# Designing a nanobody against an Immunity 22 family protein

The target is an Immunity 22 family protein from Gammaproteobacteria.

Target sequence: MIQCNSLTDLINLSIDKGDDLNCWIYTNISTWNNSPSSAKFFFIDEDEVYDMADDEVYETENGGYLPLTLRELDLYPWFESGTLVGVIENASITQAPGQNEVDRFIFAANYYREYDDFYDYPDTSA

Starting nanobody, numbered sequentially along the chain: QVQLVESGGGLVQAGGSLRLSCAASGSLSIYFMAGWYRQAPGKQRELVAAIFKRGRIHYADSVKGRFTLSRDNAKNTVYLQMNSLKPEDTAVYYCNVNRLVEYWGQGTQVTVSS

Backbone model:
Amino acid sequence: MIQCNSLTDLINLSIDKGDDLNCWIYTNISTWNNSPSSAKFFFIDEDEVYDMADDEVYETENGGYLPLTLRELDLYPWFESGTLVGVIENASITQAPGQNEVDRFIFAANYYREYDDFYDYPDTSA
Amino acid sequence: QVQLVESGGGLVQAGGSLRLSCAASGSLSIYFMAGWYRQAPGKQRELVAAIFKRGRIHYADSVKGRFTLSRDNAKNTVYLQMNSLKPEDTAVYYCNVNRLVEYWGQGTQVTVSS
């Protein structure tokens, strides 16, 4: 399990290792929706959870299992690690809506979650 | 900080070719994205092509099939091969690299005469 405590940490980890982690990224969805700069992110390998002792895990509302130490965080699956690398690539184009790199990332991530597709940048010649 | 130096711009007849080069003062392998933007007089700067660390390449629709982006990490250089040039490709072309912070070259002029 890997924990990121900021958007910058999340982006840097995803750039460096996101394609190799092959896991789900978990976050508190309410925190992400209301204050994304305050969100924390957890890369959790399903095989690692499967191998944990029964008293080290808890059952989520959806019948999945997570480490017991994370129970109070109210975590839900947010992105697959490889998908988020694609979102970061989409956000790296300087013509994305937003004022800075982090704001562009938030927009691109929210767009992907709503439409299940990457934002298509308009032709700037118009 | 990295310095980016573009070269290869100039005047060319429509239908012709140019090859732009962008030499970086440091390793390109640390950047998530490297590529080219252009800005024509009276227009907003627009993306031409970008290459990502994992090797994926994105082209603007207006240049697909005519332009080819490549990277030589041993030389810390990004290339833009521009074929079948049109007067609408006339612009200042800027090299760009990105990892949360953007670095830009000074630009090189490309002029395509009809």
């Amino acid at each position: 399990m890997i924990q990121c405590n900021s958007l910058t940490d999340l982006i840097n980890l995803s750039i460096d290792k996101g394609d190799d982690l092959n896991c789900w990224i978990y976050t508190n969805i309410s925190t992400w929706n209301n204050s994304p700069s305050s969100a924390k992110f957890f890369f959790i390998d399903e095989d690692e959870v499967y191998d944990m002792a029964d008293d080290e895990v808890y059952e989520t509302e959806n019948g999945g299992y997570l480490p017991l130490t994370l129970r109070e965080l109210d975590l839900y699956p947010w992105f697959e690690s490889g998908t988020l690398v694609g979102v970061i690539e989409n956000a790296s184009i300087t013509q994305a809506p937003g004022q800075n790199e982090v704001d562009r990332f938030i927009f691109a991530a929210n767009y992907y979650r709503e439409y299940d597709d990457f934002y298509d940048y308009p032709d700037t010649s118009a | 900080q990295v310095q980016l130096v573009e070269s290869g711009g100039g005047l060319v007849q429509a239908g012709g070719s140019l090859r732009l080069s962008c030499a970086a003062s440091g390793s390109l392998s640390i950047y998530f994205m490297a590529g080219w933007y252009r800005q024509a007089p009276g227009k907003q700067r627009e993306l031409v092509a970008a290459i990502f660390k994992r090797g994926r390449i994105h082209y603007a629709d207006s240049v697909k099939g005519r332009f080819t982006l490549s990277r030589d990490n041993a030389k810390n250089t990004v290339y833009l091969q521009m074929n079948s040039l049109k007067p609408e490709d006339t612009a200042v072309y800027y090299c760009n690299v990105n990892r949360l912070v953007e670095y830009w070259g000074q630009g090189t002029q490309v002029t395509v005469s009809s």

All structures and binding effects here are computed rather than measured, and they may be mistaken.

## 1. What does Phe32Arg do in the binder's CDR1?

Prediction: Phe32Arg is expected to hurt binding badly compared with the template, the best design so far. Phe32 lies against the target's Ile15, Ile88, Glu89 and Ser92, whereas the arginine variant has no reliable pose. A charged group probably fits poorly beside the two isoleucines.

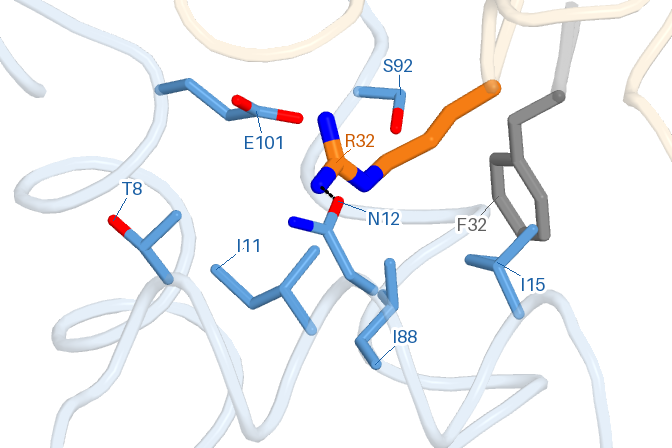
Phe32Arg, with the old side chain in gray, the new one in orange and target residues, including Ile15, Ile88 and Ser92, in blue. Throughout, dashed lines are the polar contacts of just the one model drawn; the text follows the consensus of the predictions, so the two can differ.

## 2. How does Met33Arg fare next door?

Prediction: The calculation disfavors Met33Arg. Met33 rests on the target's Ser92, and with arginine there the binder's placement becomes uncertain. This spot may have little to offer a long, charged side chain.

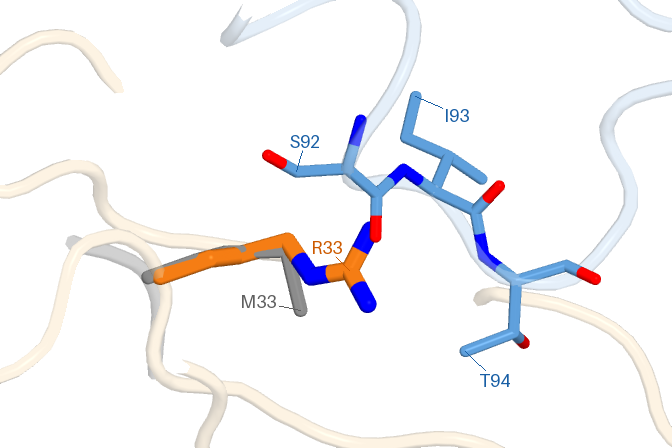
Met33Arg, laid onto the template's pose, near target Ser92, Ile93 and Thr94.

## 3. What about a larger ring, Phe32Trp?

Prediction: This variant is predicted to bind worse. Tryptophan keeps aromatic character, yet no dependable pose emerges to replace phenylalanine's fit against target Ile15 and Ile88. The double ring may be too bulky for the space.

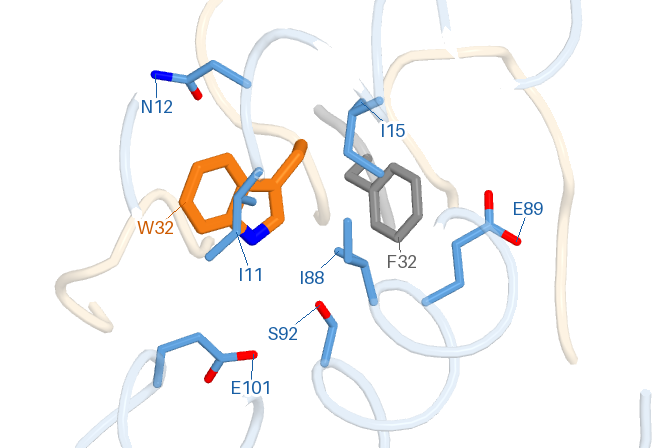
Phe32Trp with target Ile15, Ile88, Glu89 and Ser92.

## 4. What happens with Leu100Val in CDR3?

Prediction: Leu100Val is expected to leave binding about the same. Leucine contacts the target's Ile11 and Glu101, while the shorter valine only grazes Asn12. The salt bridge from binder Lys53 to target Asp16 also disappears. These contacts seem dispensable here, and the template keeps leucine.

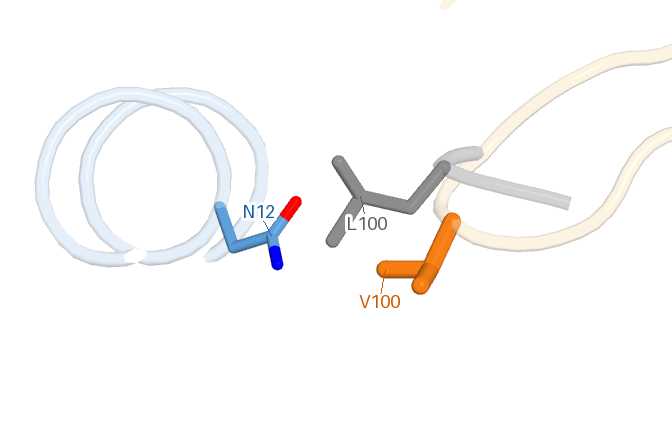
Leu100Val near target Asn12, with the old binder laid onto the new pose.

## 5. How does Arg54Leu affect CDR2?

Prediction: Arg54Leu is predicted to weaken binding. Arg54 forms salt bridges with the target's Asp19 and Glu89 and lies along Val85. Leucine is hydrophobic but cannot pair with either acid, which may be why its variant cannot be placed with confidence.

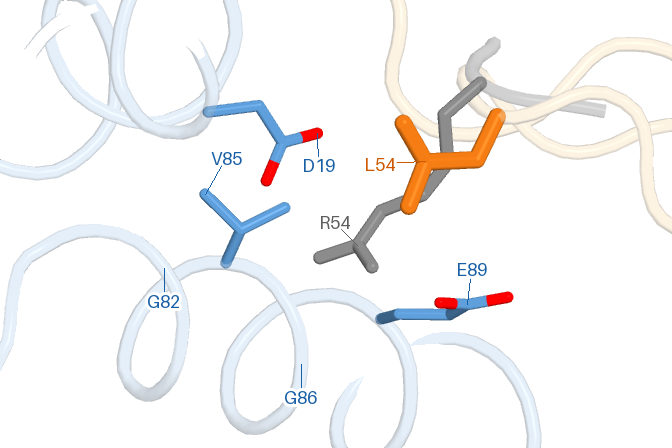
Arg54Leu with target Asp19, Val85 and Glu89.

## 6. And Arg56Thr, further along that loop?

Prediction: Arg56Thr is favored by the calculation. Arginine's salt bridge with target Glu89 gives way to a hydrogen bond and close contact between threonine and the same residue. Binder Lys53 loses its salt bridge to target Asp16.

Since the binder's Arg54 already pairs with Glu89, a second long, positive side chain may be unnecessary or crowd the site. Thr56 joins the template.

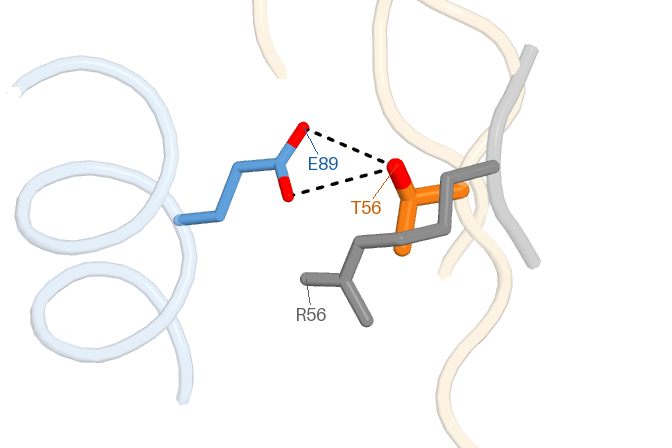
Arg56Thr beside target Glu89.

## 7. What comes of Arg54Ser?

Prediction: Binding is predicted to be far worse with Arg54Ser. Arginine's links to target Asp19, Val85 and Glu89 give way to an uncertain pose. Serine is polar, but it is short and uncharged, so polarity alone does not seem enough to bridge the two acids.

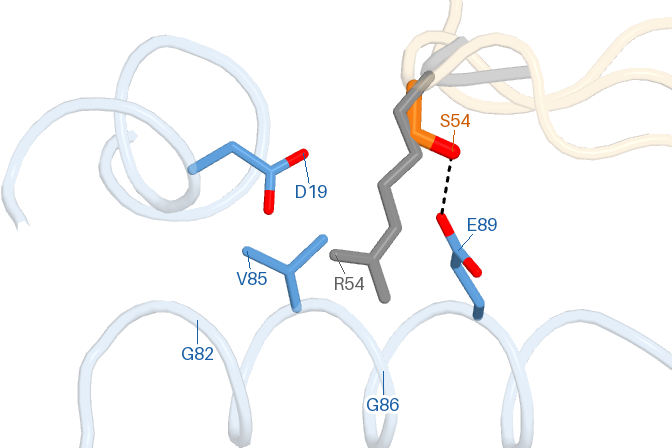
Arg54Ser with target Asp19, Val85 and Glu89.

## 8. What does a hydroxyl change in Phe32Tyr?

Prediction: The calculation rates Phe32Tyr about level with the template. Tyrosine keeps the contacts with target Ile15 and Ile88, trades Glu89 for Ser92, and hydrogen bonds to Ser92 and Glu101. The pose shifts, and binder Lys53 regains its salt bridge with target Asp16.

The new bonds may only offset the cost of accommodating a hydroxyl. Phe32 stays.

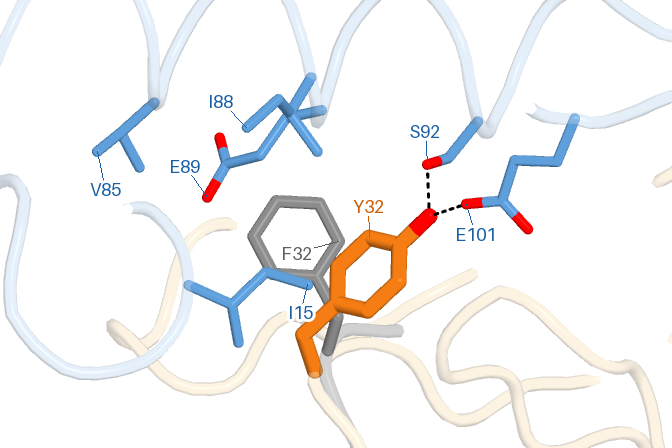
Phe32Tyr with target Ile15, Ile88, Ser92 and Glu101.

## 9. How does Lys53Trp play out in CDR2?

Prediction: Lys53Trp is expected to hurt a great deal. In the template, lysine leans on target Ile15, and in some related models it reaches Asp16. The tryptophan variant yields no trustworthy pose. A rigid, neutral ring may be a poor substitute for a flexible chain with a positive tip.

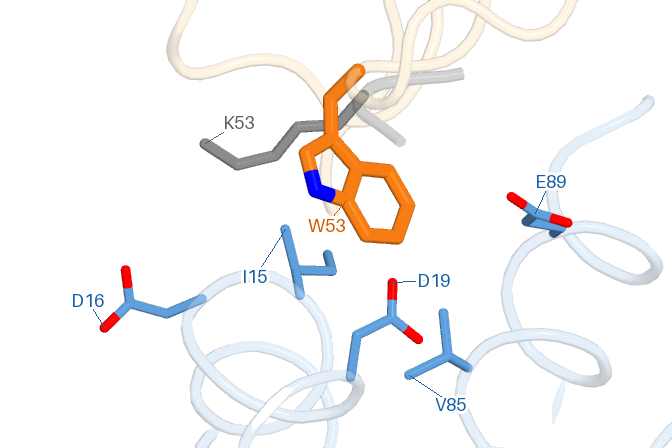
Lys53Trp with target Ile15, Asp16 and Asp19.

## 10. Does Glu102Asp matter in CDR3?

Prediction: Glu102Asp makes little difference to predicted binding. The binder's Glu102 has no consistent partner on the target, and aspartate merely brushes Gln95. Elsewhere, binder Ser29 gains a hydrogen bond to target Asp16, and binder Leu100 meets target Ala91. Position 102 appears peripheral, and the template is unchanged.

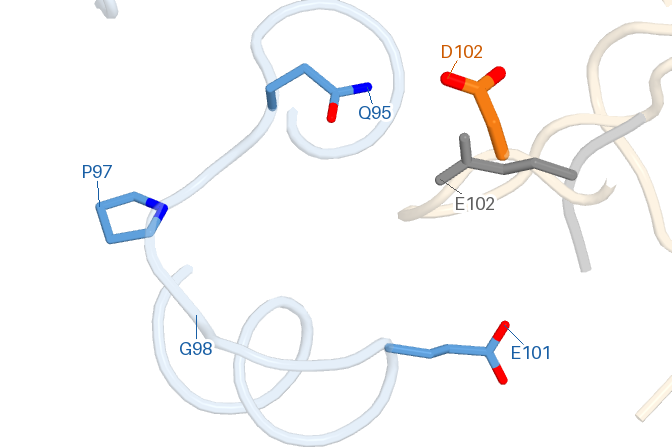
Glu102Asp near target Gln95, Pro97 and Glu101.

## 11. What if Lys53Gly removes a side chain?

Prediction: The calculation strongly disfavors Lys53Gly. Glycine has nothing to lay against target Ile15, and the model no longer settles on a clear pose. With tryptophan also disfavored, lysine's combination of reach and charge seems to matter, although glycine could also loosen the loop.

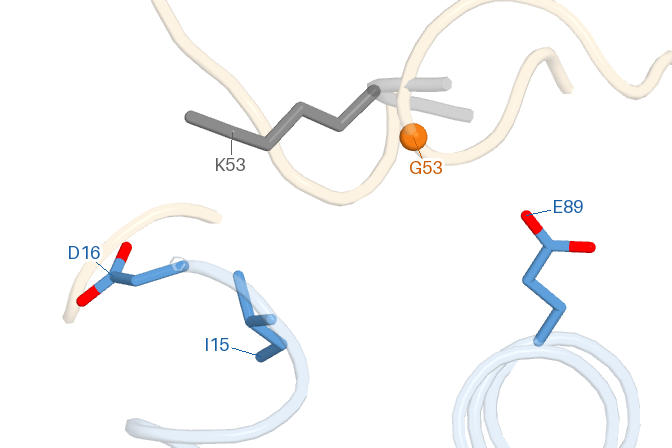
Lys53Gly, laid onto the template's pose, with target Ile15, Asp16 and Glu89.

## 12. How does Thr56Val compare?

Prediction: Thr56Val is predicted to bind about as well as the template. Valine has threonine's shape without its hydroxyl, and it loses both the hydrogen bond and the steady contact with target Glu89. Binder Ser29 picks up a hydrogen bond to target Asp16.

The earlier gain at position 56 may therefore owe more to removing arginine than to threonine's hydrogen bond. Thr56 remains.

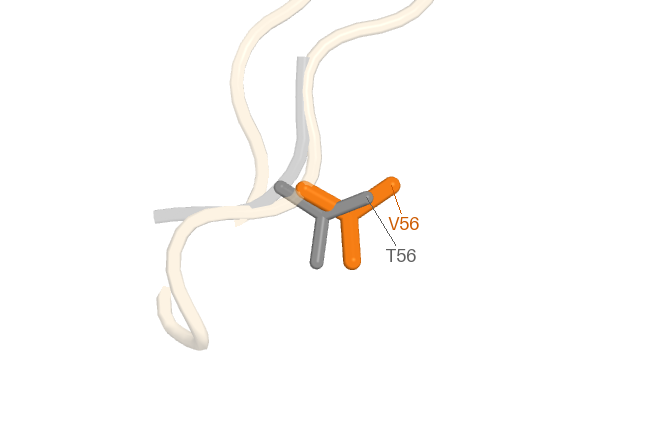
Thr56Val, with the old binder laid onto the new pose and no target residue close enough to draw.

## 13. What follows from Phe32Leu?

Prediction: Phe32Leu is predicted to strengthen binding. Leucine still nestles against target Ile15 and Ile88, though it drops phenylalanine's contact with Glu89 in this model. Binder Glu102 gains a hydrogen bond to target Gln95.

Taken with the arginine, tryptophan and tyrosine results, this suggests that the isoleucines prefer a compact hydrophobic partner and do not need a ring. The template now carries Leu32 and Thr56.

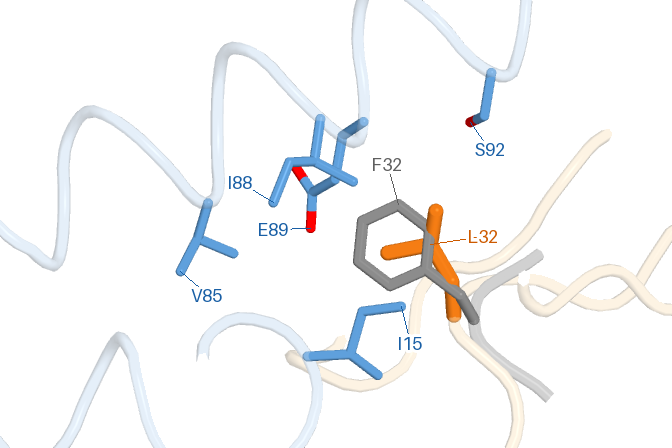
Phe32Leu with target Ile15, Ile88 and Glu89.

## 14. What is the effect of Arg99Phe in CDR3?

Prediction: Arg99Phe is expected to help greatly. Arginine hydrogen bonds to the side chain and backbone of target Asn12, touches Ile15 and forms a salt bridge with Asp16. Phenylalanine instead settles among Ile11, Ile88, Ala91, Ser92 and Glu101. Covering this partly hydrophobic patch is plausibly worth more than arginine's polar links.

The binder's framework also engages: Tyr37 hydrogen bonds to the backbone of target Thr94 and meets Pro97, while the Leu47 backbone hydrogen bonds to target Gln95. Binder Phe52 loses touch with target Ile93, and binder Glu102 with target Gln95. Phe99 enters the template.

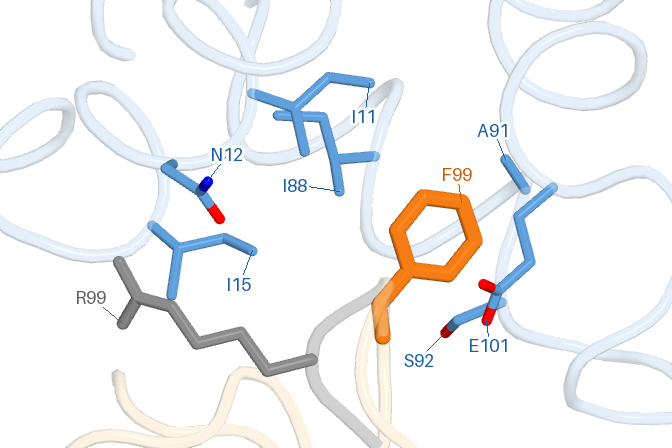
Arg99Phe with target Ile11, Asn12, Ile88, Ala91, Ser92 and Glu101.

## 15. Where does Arg54Tyr lead?

Prediction: Arg54Tyr is predicted to weaken binding sharply. Tyrosine still touches target Asp19 and Val85 and hydrogen bonds to the Ile15 backbone, but arginine's salt bridges to Asp19 and Glu89 vanish, along with its hydrogen bond to the Gly82 backbone. Binder Lys53 also loses a hydrogen bond to the target's Asp16 backbone, and binder Leu100 parts from target Thr8.

Leucine, serine and tyrosine all lack a positive charge, the likeliest common reason for their results.

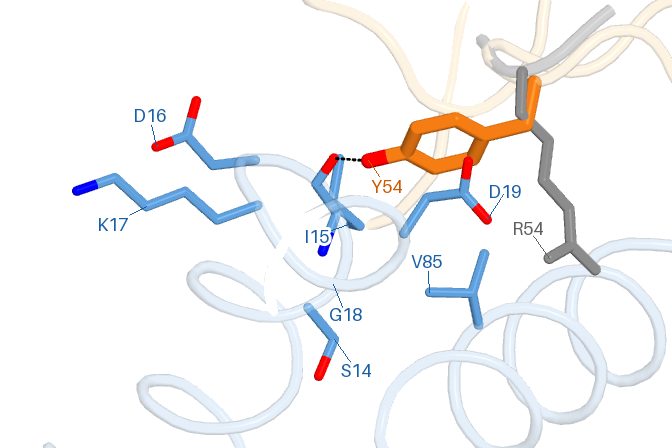
Arg54Tyr with target Ile15, Asp19 and Val85.

## 16. What does Asn98Leu do in CDR3?

Prediction: The Asn98Leu variant is predicted to bind much worse and has no convincing pose. Asparagine only skims target Ser92, Pro97 and Glu101, so its contacts do not explain so large an effect. It may help shape the loop. The template keeps Asn98.

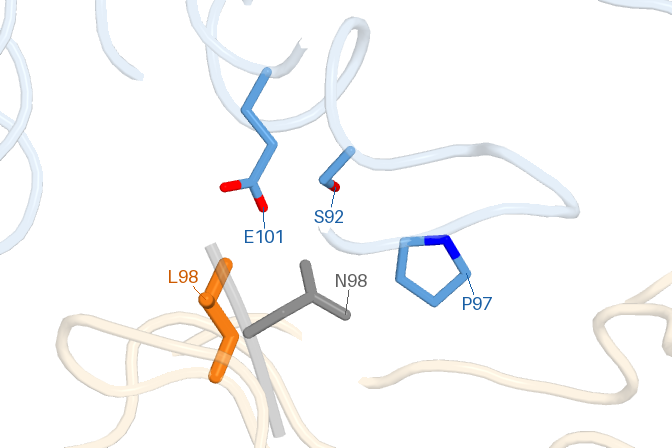
Asn98Leu, laid onto the template's pose, near target Ser92, Pro97 and Glu101.

## The resulting design

The best design overall comes from trial 14 and combines Arg56Thr, Phe32Leu and Arg99Phe. It is predicted to bind far better than the starting nanobody, with a confidently modelled interface.

Final sequence: QVQLVESGGGLVQAGGSLRLSCAASGSLSIYLMAGWYRQAPGKQRELVAAIFKRGTIHYADSVKGRFTLSRDNAKNTVYLQMNSLKPEDTAVYYCNVNFLVEYWGQGTQVTVSS

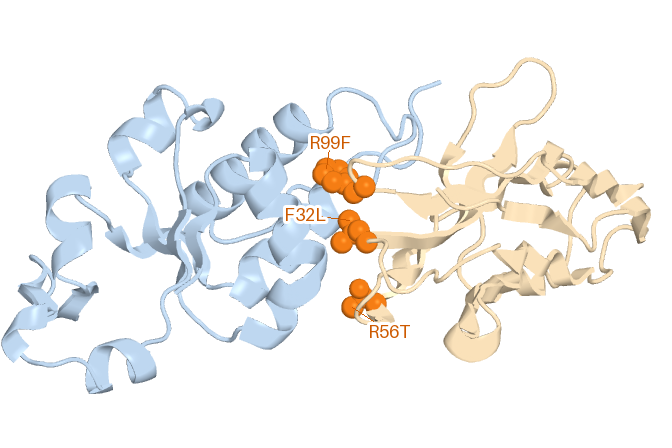
The whole final complex, with the target in pale blue, the binder in pale orange and the side chains that differ from the start as orange spheres.

## What this target wants from a binder

The predictions favor hydrophobic side chains against the target's helices. Binder position 32 does best with a compact leucine against target Ile15 and Ile88. At position 99, phenylalanine covers target Ile11, Ile88 and Ala91 and brings the largest predicted gain.

They also favor positive charge in specific places. Binder Arg54 spans target Asp19 and Glu89, while binder Lys53 pairs with target Asp16 in the final model. Position 56 does better with a small, neutral side chain, and threonine and valine serve about equally.

The binder's Tyr37, Leu47, His58 and Trp104 add contacts along the target loop from Ile93 to Pro97, though no trial tests them. Binder positions 100 and 102 tolerate the conservative replacements tried.

The calculations argue against arginine or tryptophan at binder position 32, arginine at 33, leucine at 98, and giving up the long, positive side chains at 53 and 54.